# Fitting a helix to the histidines of UreE

A histidine on an exposed strand, with more histidines alongside it, marked the middle of this site on the urease accessory protein UreE. To one side lay loops of alanine and glycine, and to the other, charged side chains. Our binder was a helical miniprotein of 65 residues.

Here is the target: MLHAGSVIRKAQLGPRAFLDTITLDRQSRHRRRLVLKTDSGRELMLDLAEATYLADGDGLLLRDGGIVLVKAAAEDLMEIHAADALALARIAWHLGNRHTPAQIEPGAILIQPDHVLAEMVEGLGAHVHRVKRPFEPEGGAYGGHGPLHSGHHHHHHHSDHDHHHRPSGATRGGDNA

And the starting binder: GEALEEAKARAMRNYVMYRARRMAEEGRSPRVIRRALRMVEGAEGMSARERRRVYRRILRMLEAA

Predicted complex (target, then binder):
């Protein structure tokens, strides 16, 4: 079993050969401790000092000095377009009010599929199209409202222990986005 | 309402234009892209519902390309 205790960010990796790759969807990329399977089929124990967001292109540093490259899996998403920038901003505000993880781009917003949210944004005049892309939501980069979401942060429910799961590297205003 | 139908037509037009730009950047289907742009222009005087029908036709055409 491979063992990884730290993450090297993409910007710090430089050119180097990787022992293996690991392809993970967004749900699986914010973890502290988990047994994973690499793309070649090897088991990997991820055991980080704290819950850490794993971005596309980051390296998992193995105990033996080798690197396993993280790749963000393409996932089914809803891509949202609107009449203009103001309309798109209002949609982002409504999604933020619901604590929906969203990727914000010039001219588009991406969220995970949700038929209730699709109806809501279409009711605001948006056009929604299904796409398959890696998901890199806002707020996820801050880590504070990590993997237990599908929009749960301030709904409180189900993550009975929300406060116990928050990473110590607290994000600030990231909760809003 | 009519304002909502207009917003939906504009949103769909923006998606059509986004799609066409992406295809052009990839160097794909220049004749189809030019036709799509002419169809968008030709629809400018139509109602929101008629424009949306044209945009849906364009999207099917771009998908087939």
């Amino acid at each position: 079993m491979l063992h990884a205790g730290s993450v090297i960010r993409k910007a710090q990796l430089g050119p180097r050969a990787f022992l293996d790759t690991i392809t993970l969807d967004r749900q699986s990329r914010h973890r502290r401790r988990l047994v994973l399977k690499t793309d070649s089929g090897r088991e990997l124990m991820l055991d980080l000092a704290e819950a850490t967001y794993l971005a596309d292109g980051d390296g998992l540093l193995l105990r033996d000095g080798g690197i396993v490259l993280v790749k963000a899996a393409a996932e089914d998403l809803m891509e949202i377009h609107a009449a203009d920038a103001l309309a798109l901003a209002r949609i982002a505000w409504h999604l933020g009010n619901r604590h929906t993880p969203a990727q914000i781009e010039p001219g588009a917003i991406l969220i995970q599929p949700d038929h209730v949210l699709a109806e809501m944004v279409e009711g605001l005049g948006a056009h929604v199209h299904r796409v398959k892309r890696p998901f890199e939501p806002e707020g996820g980069a801050y880590g504070g409202h990590g993997p237990l979401h599908s929009g749960h942060h301030h709904h409180h429910h189900h993550s009975d222990h929300d406060h116990h799961h928050r990473p110590s590297g607290a994000t600030r205003g990231g909760d809003n986005a | 309402g009519e304002a909502l139908e207009e917003a939906k037509a504009r949103a769909m037009r923006n998606y059509v234009m986004y799609r066409a730009r992406r295809m052009a950047e990839e160097g794909r289907s220049p004749r189809v892209i030019r036709r799509a742009l002419r169809m968008v222009e030709g629809a400018e005087g139509m109602s929101a519902r008629e424009r949306r029908r044209v945009y849906r036709r364009i999207l099917r055409m771009l998908e087939a390309a």

The binder's first helix ran across the site. Lys8, Arg10, Ala11 and Asn14 met the target's loops, Met12 lay against target His127, and Tyr15 and Tyr18 flanked that central histidine, His81. Every structure and outcome here was computed by comparing predicted interfaces, and none was measured.

## The first helix over the strands

The first mutant combined Y15F with M46R, and predicted binding came out stronger than for the starting design. Losing its hydroxyl cost residue 15 a hydrogen bond to target His129, but the ring still rested against His81, His127 and His129. Residue 46, in a binder loop, made no lasting contact before or after. A plain aromatic ring may suit these histidines, though neither swap was tested alone. Both went into the working design.

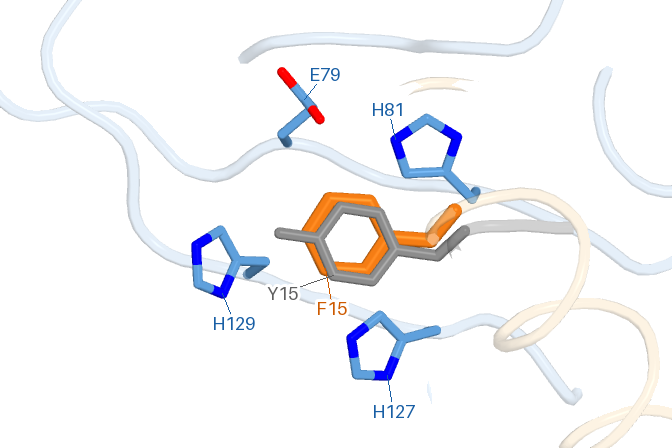
Y15F beside target Glu79, His81, His127 and His129, with the old side chain gray, the new one orange and target residues blue. Throughout, dashed lines are the polar contacts of just the one model drawn; some don't hold up in repeat predictions, and the text doesn't count them.

Predicted binding strength for R19V seemed far lower than for the working design. Neither side chain held on to the target, but neighboring Tyr18 lost its hydrogen bonds to target Glu105 and Arg133 and its contact with Ala108. Valine, branched near the backbone, may have disturbed the helix. Arg19 stayed.

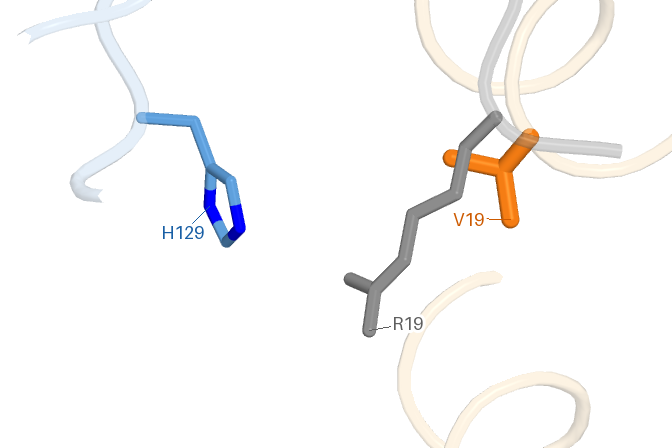
R19V, shown with target His129.

The Y18A mutant was modelled to bind more tightly, and it became the working design. Tyrosine had lain against target Glu79, His81 and Ala108 while hydrogen bonding to Glu105 and Arg133; alanine only grazed His81. Elsewhere, however, binder Phe15 reached Glu79, and binder Glu63 gained a hydrogen bond to His129. Perhaps removing the large ring let the binder settle better onto the strands.

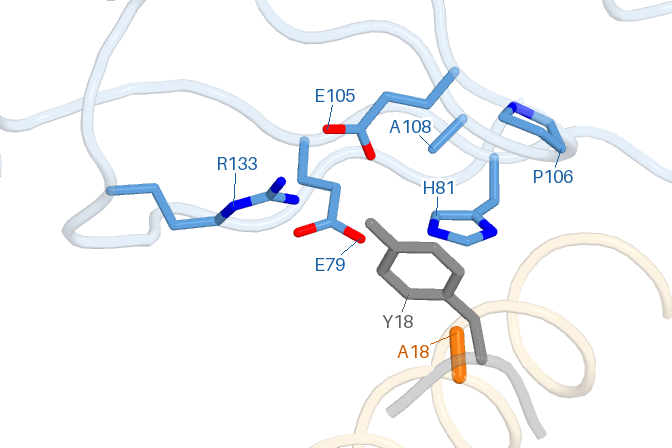
Y18A among target Glu79, His81, Glu105, Ala108 and Arg133.

Following E63D, in the third helix, the binder was predicted to hold about as strongly as before. The shorter acid lost the hydrogen bond to target His129 and merely brushed it, suggesting that this bond contributed little. Glu63 was retained.

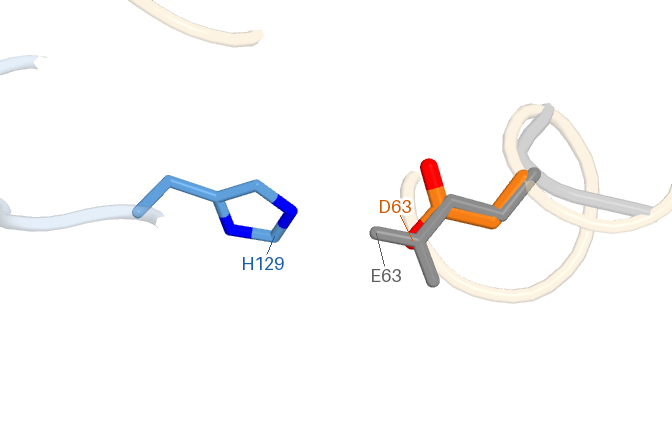
E63D next to target His129.

Given A18N, the mutant was expected to fall far short of the working design. Alanine had just reached target His81, whereas with asparagine the binder could not be placed reliably. Size alone cannot explain this, since tyrosine had fitted here; asparagine's poor helix propensity may have mattered. Ala18 remained.

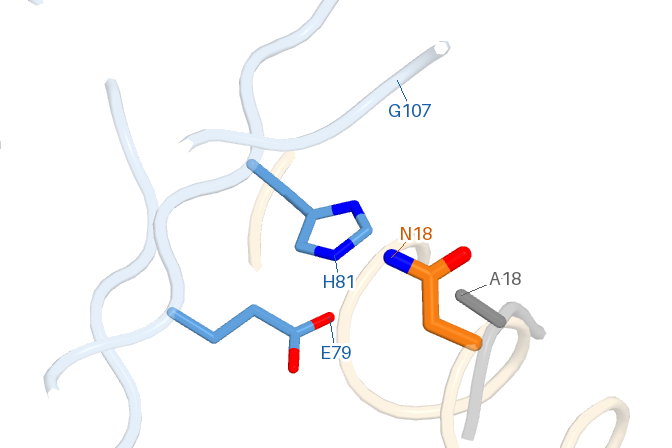
A18N laid onto the earlier design's pose, near target Glu79, His81 and Gly107.

## Around the target's loops

With N14R, computed binding came out far weaker, and the swap was dropped. Asparagine had hydrogen bonded to the backbone of target Ala82 and Ala83, while arginine found no stable partner. A short amide can meet exposed backbone at close range, a geometry that the long, charged chain probably could not reproduce.

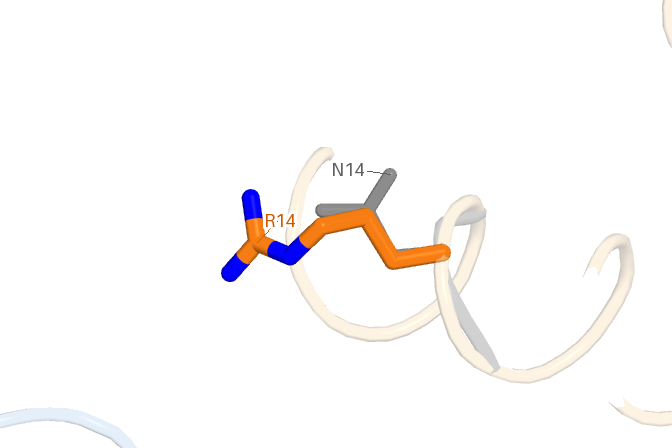
N14R with the old binder laid onto the new pose and no target residue near enough to draw.

Modelled binding for K8S with A11T seemed far weaker than for the working design. Lys8 had leaned on target Gly125, and Ala11 had nestled among Ala82, Ala126 and His127; the mutant had no dependable placement. Threonine may have crowded that niche, but the loss of lysine could also have counted. Neither swap was kept.

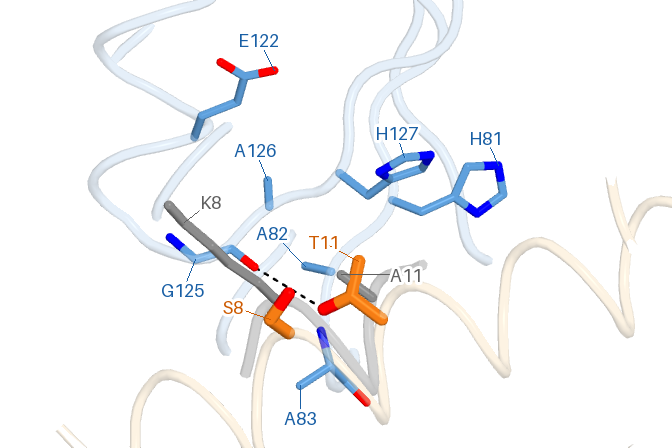
A11T and K8S near target Ala82, Ala83, Gly125, Ala126 and His127.

The mutant carrying K8Y and F15Y was predicted to bind far less tightly, and was set aside. Its position was too uncertain to show what replaced Lys8's contact with target Gly125 or Phe15's fit across the histidines, Glu79 and Val131. Tyr15 had been accommodated at the start, which casts suspicion on Tyr8, although the hydroxyl might no longer have fitted after the intervening swaps.

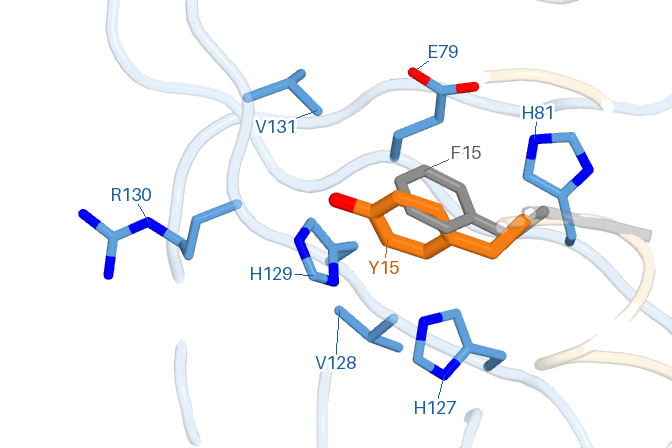
F15Y laid onto the earlier design's pose, by target Glu79, His81, His127, His129 and Val131.

## The third helix and the charged edge

Following L59I, the binder was predicted to hold the target more strongly, so Ile59 joined the working design. From the third helix, leucine and isoleucine alike only skimmed target His127 and His129. The contacts did not explain the gain.

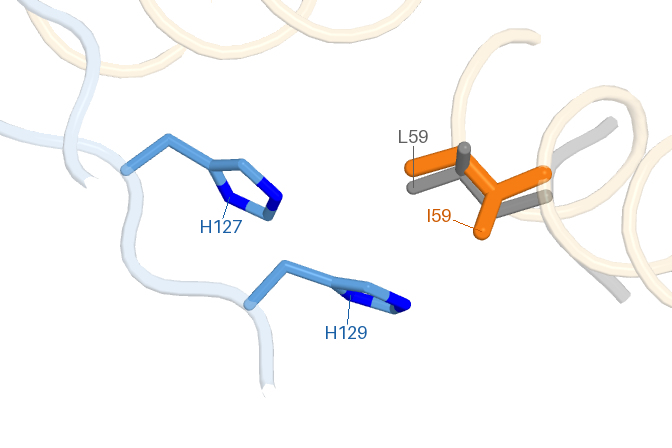
L59I opposite target His127 and His129.

Given R22D and E63Y together, binding was expected to fall far below that of the working design. Arg22, on the first helix, had pressed against the like-charged target Arg133, and Glu63 had hydrogen bonded to His129. No trustworthy arrangement emerged for the mutant, and this comparison could not separate the swaps. The pair was discarded.

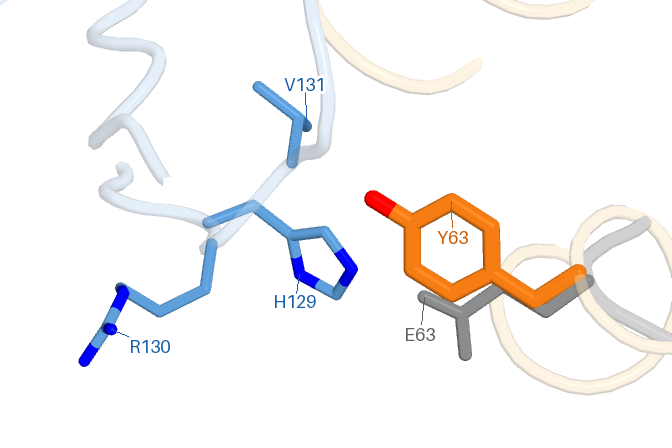
E63Y laid onto the earlier design's pose, near target His129, Arg130 and Val131.

With R22D alone, predicted binding came out about equal to that of the working design, which kept Arg22. Aspartate made no lasting contact, so relief from repulsion by target Arg133 may have been offset by lost packing. This pointed to the bulky Tyr63, alone or in combination, as the likely trouble in the previous mutant.

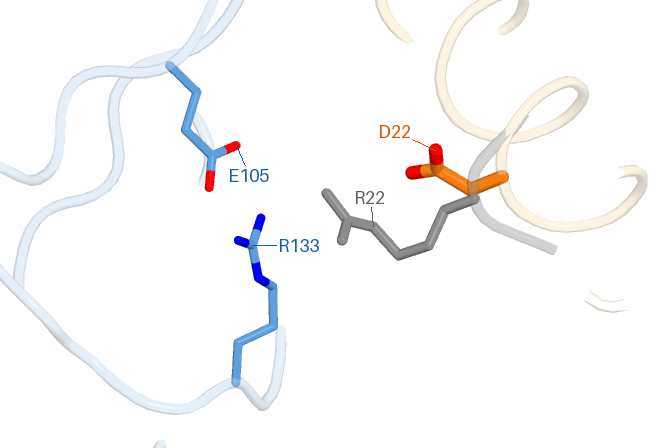
R22D with target Glu105 and Arg133.

Computed binding strength for A7G with A18R seemed far lower, and neither swap was adopted. Residue 7 brushed target Ala83 and Gly125 before and after. Arg18 lay more fully against His81 than alanine had and formed a salt bridge with Glu105, but it also approached the positive Arg133, and binder Phe15 lost touch with Glu79. Repulsion, a shifted fit or a helix loosened by glycine could each have outweighed the salt bridge.

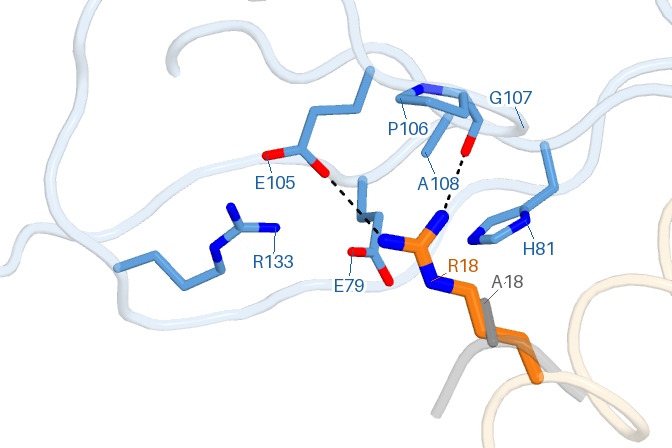
A18R among target Glu79, His81, Glu105 and Arg133.

The R22Q mutant was modelled to bind about as tightly as the working design. Glutamine gave up the contact with target Arg133, while binder Arg19 gained a salt bridge to Glu79. Positive, negative and neutral side chains had now fared similarly at position 22, and arginine stayed.

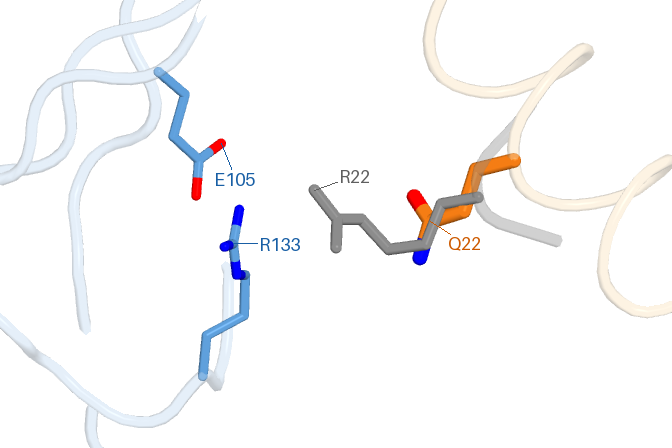
R22Q with target Glu105 and Arg133.

## Facing His127 and His129

Following A11M, predicted binding was far weaker, so Ala11 was kept. Its methyl group had tucked against target Ala82, Ala126 and His127, whereas the methionine mutant found no convincing seat. The helix probably passed too close to the target here to admit a long side chain, consistent with the earlier mutant containing Thr11.

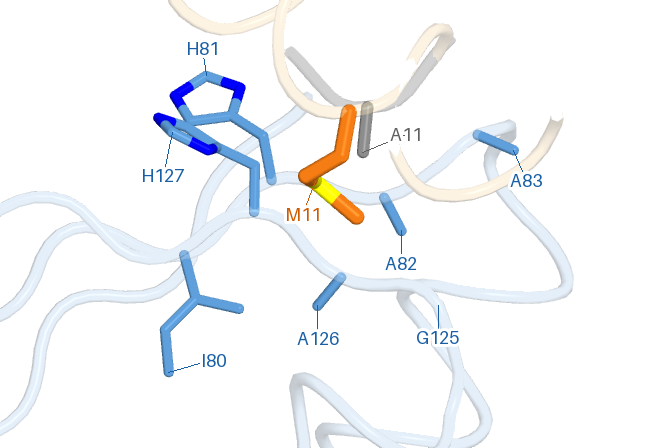
A11M laid onto the earlier design's pose, beside target His81, Ala82, Ala126 and His127.

Given F15P, the mutant was expected to trail the working design by a wide margin. Phenylalanine had spanned target Glu79, His81, His127 and His129; with proline, the binding geometry was unresolved. Proline removes the aromatic surface and tends to break helices, and either effect could have been responsible. Phe15 remained.

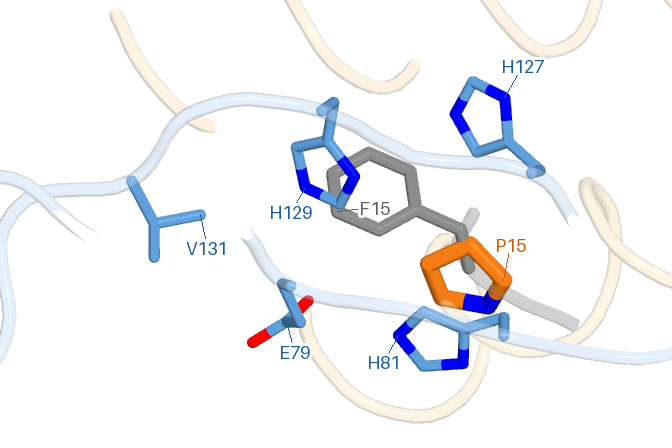
F15P facing target Glu79, His81, His127, His129 and Val131.

With I59K, modelled binding came out weaker, and isoleucine stayed. Lysine lay against target His129, where isoleucine had only skimmed His127 and His129, yet binder Phe15 lost its contact with Glu79. The longer, charged chain may have nudged the first helix out of its preferred fit.

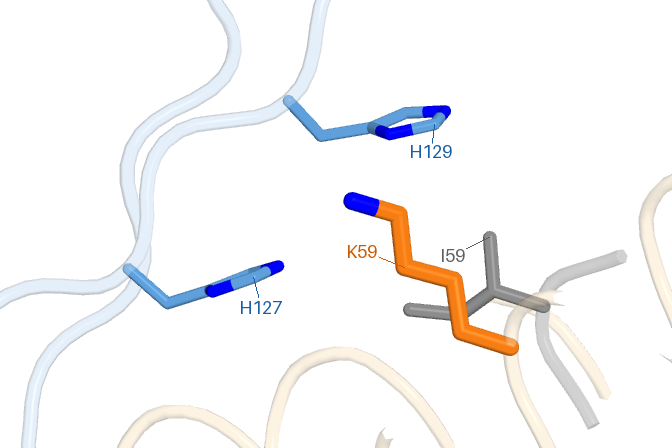
I59K opposite target His127 and His129.

## The interface as a whole

The best design carried Y15F, Y18A, M46R and L59I. It was predicted to bind far better than the starting binder, with a confidently modelled interface.

Its sequence was: GEALEEAKARAMRNFVMARARRMAEEGRSPRVIRRALRMVEGAEGRSARERRRVYRRIIRMLEAA

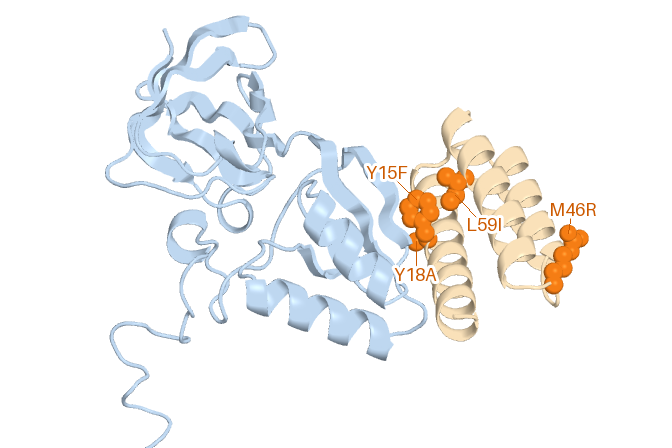
The final complex, with the target pale blue, the binder pale orange and side chains that differ from the start as orange spheres.

So what did this target want? The predictions favored an undisturbed first helix carrying a small alanine at 11, an asparagine at 14 to meet the backbone of target Ala82 and Ala83, and an aromatic ring at 15, here phenylalanine, across the histidines. Binder Lys8, Arg10 and Met12 supplied the surrounding contacts. Alanine was preferred at 18, even over a tyrosine that touched more of the target, and isoleucine at 59. Position 22 was indifferent to the charges tried, and 63 accepted either acid.

The predictions argued against bulk at 11, arginine at 14, lysine at 59 and probably tyrosine at 63. They also disfavored poorer helix formers along the binding helix: proline at 15, asparagine at 18 and even valine at 19, where the side chain had no lasting hold on the target.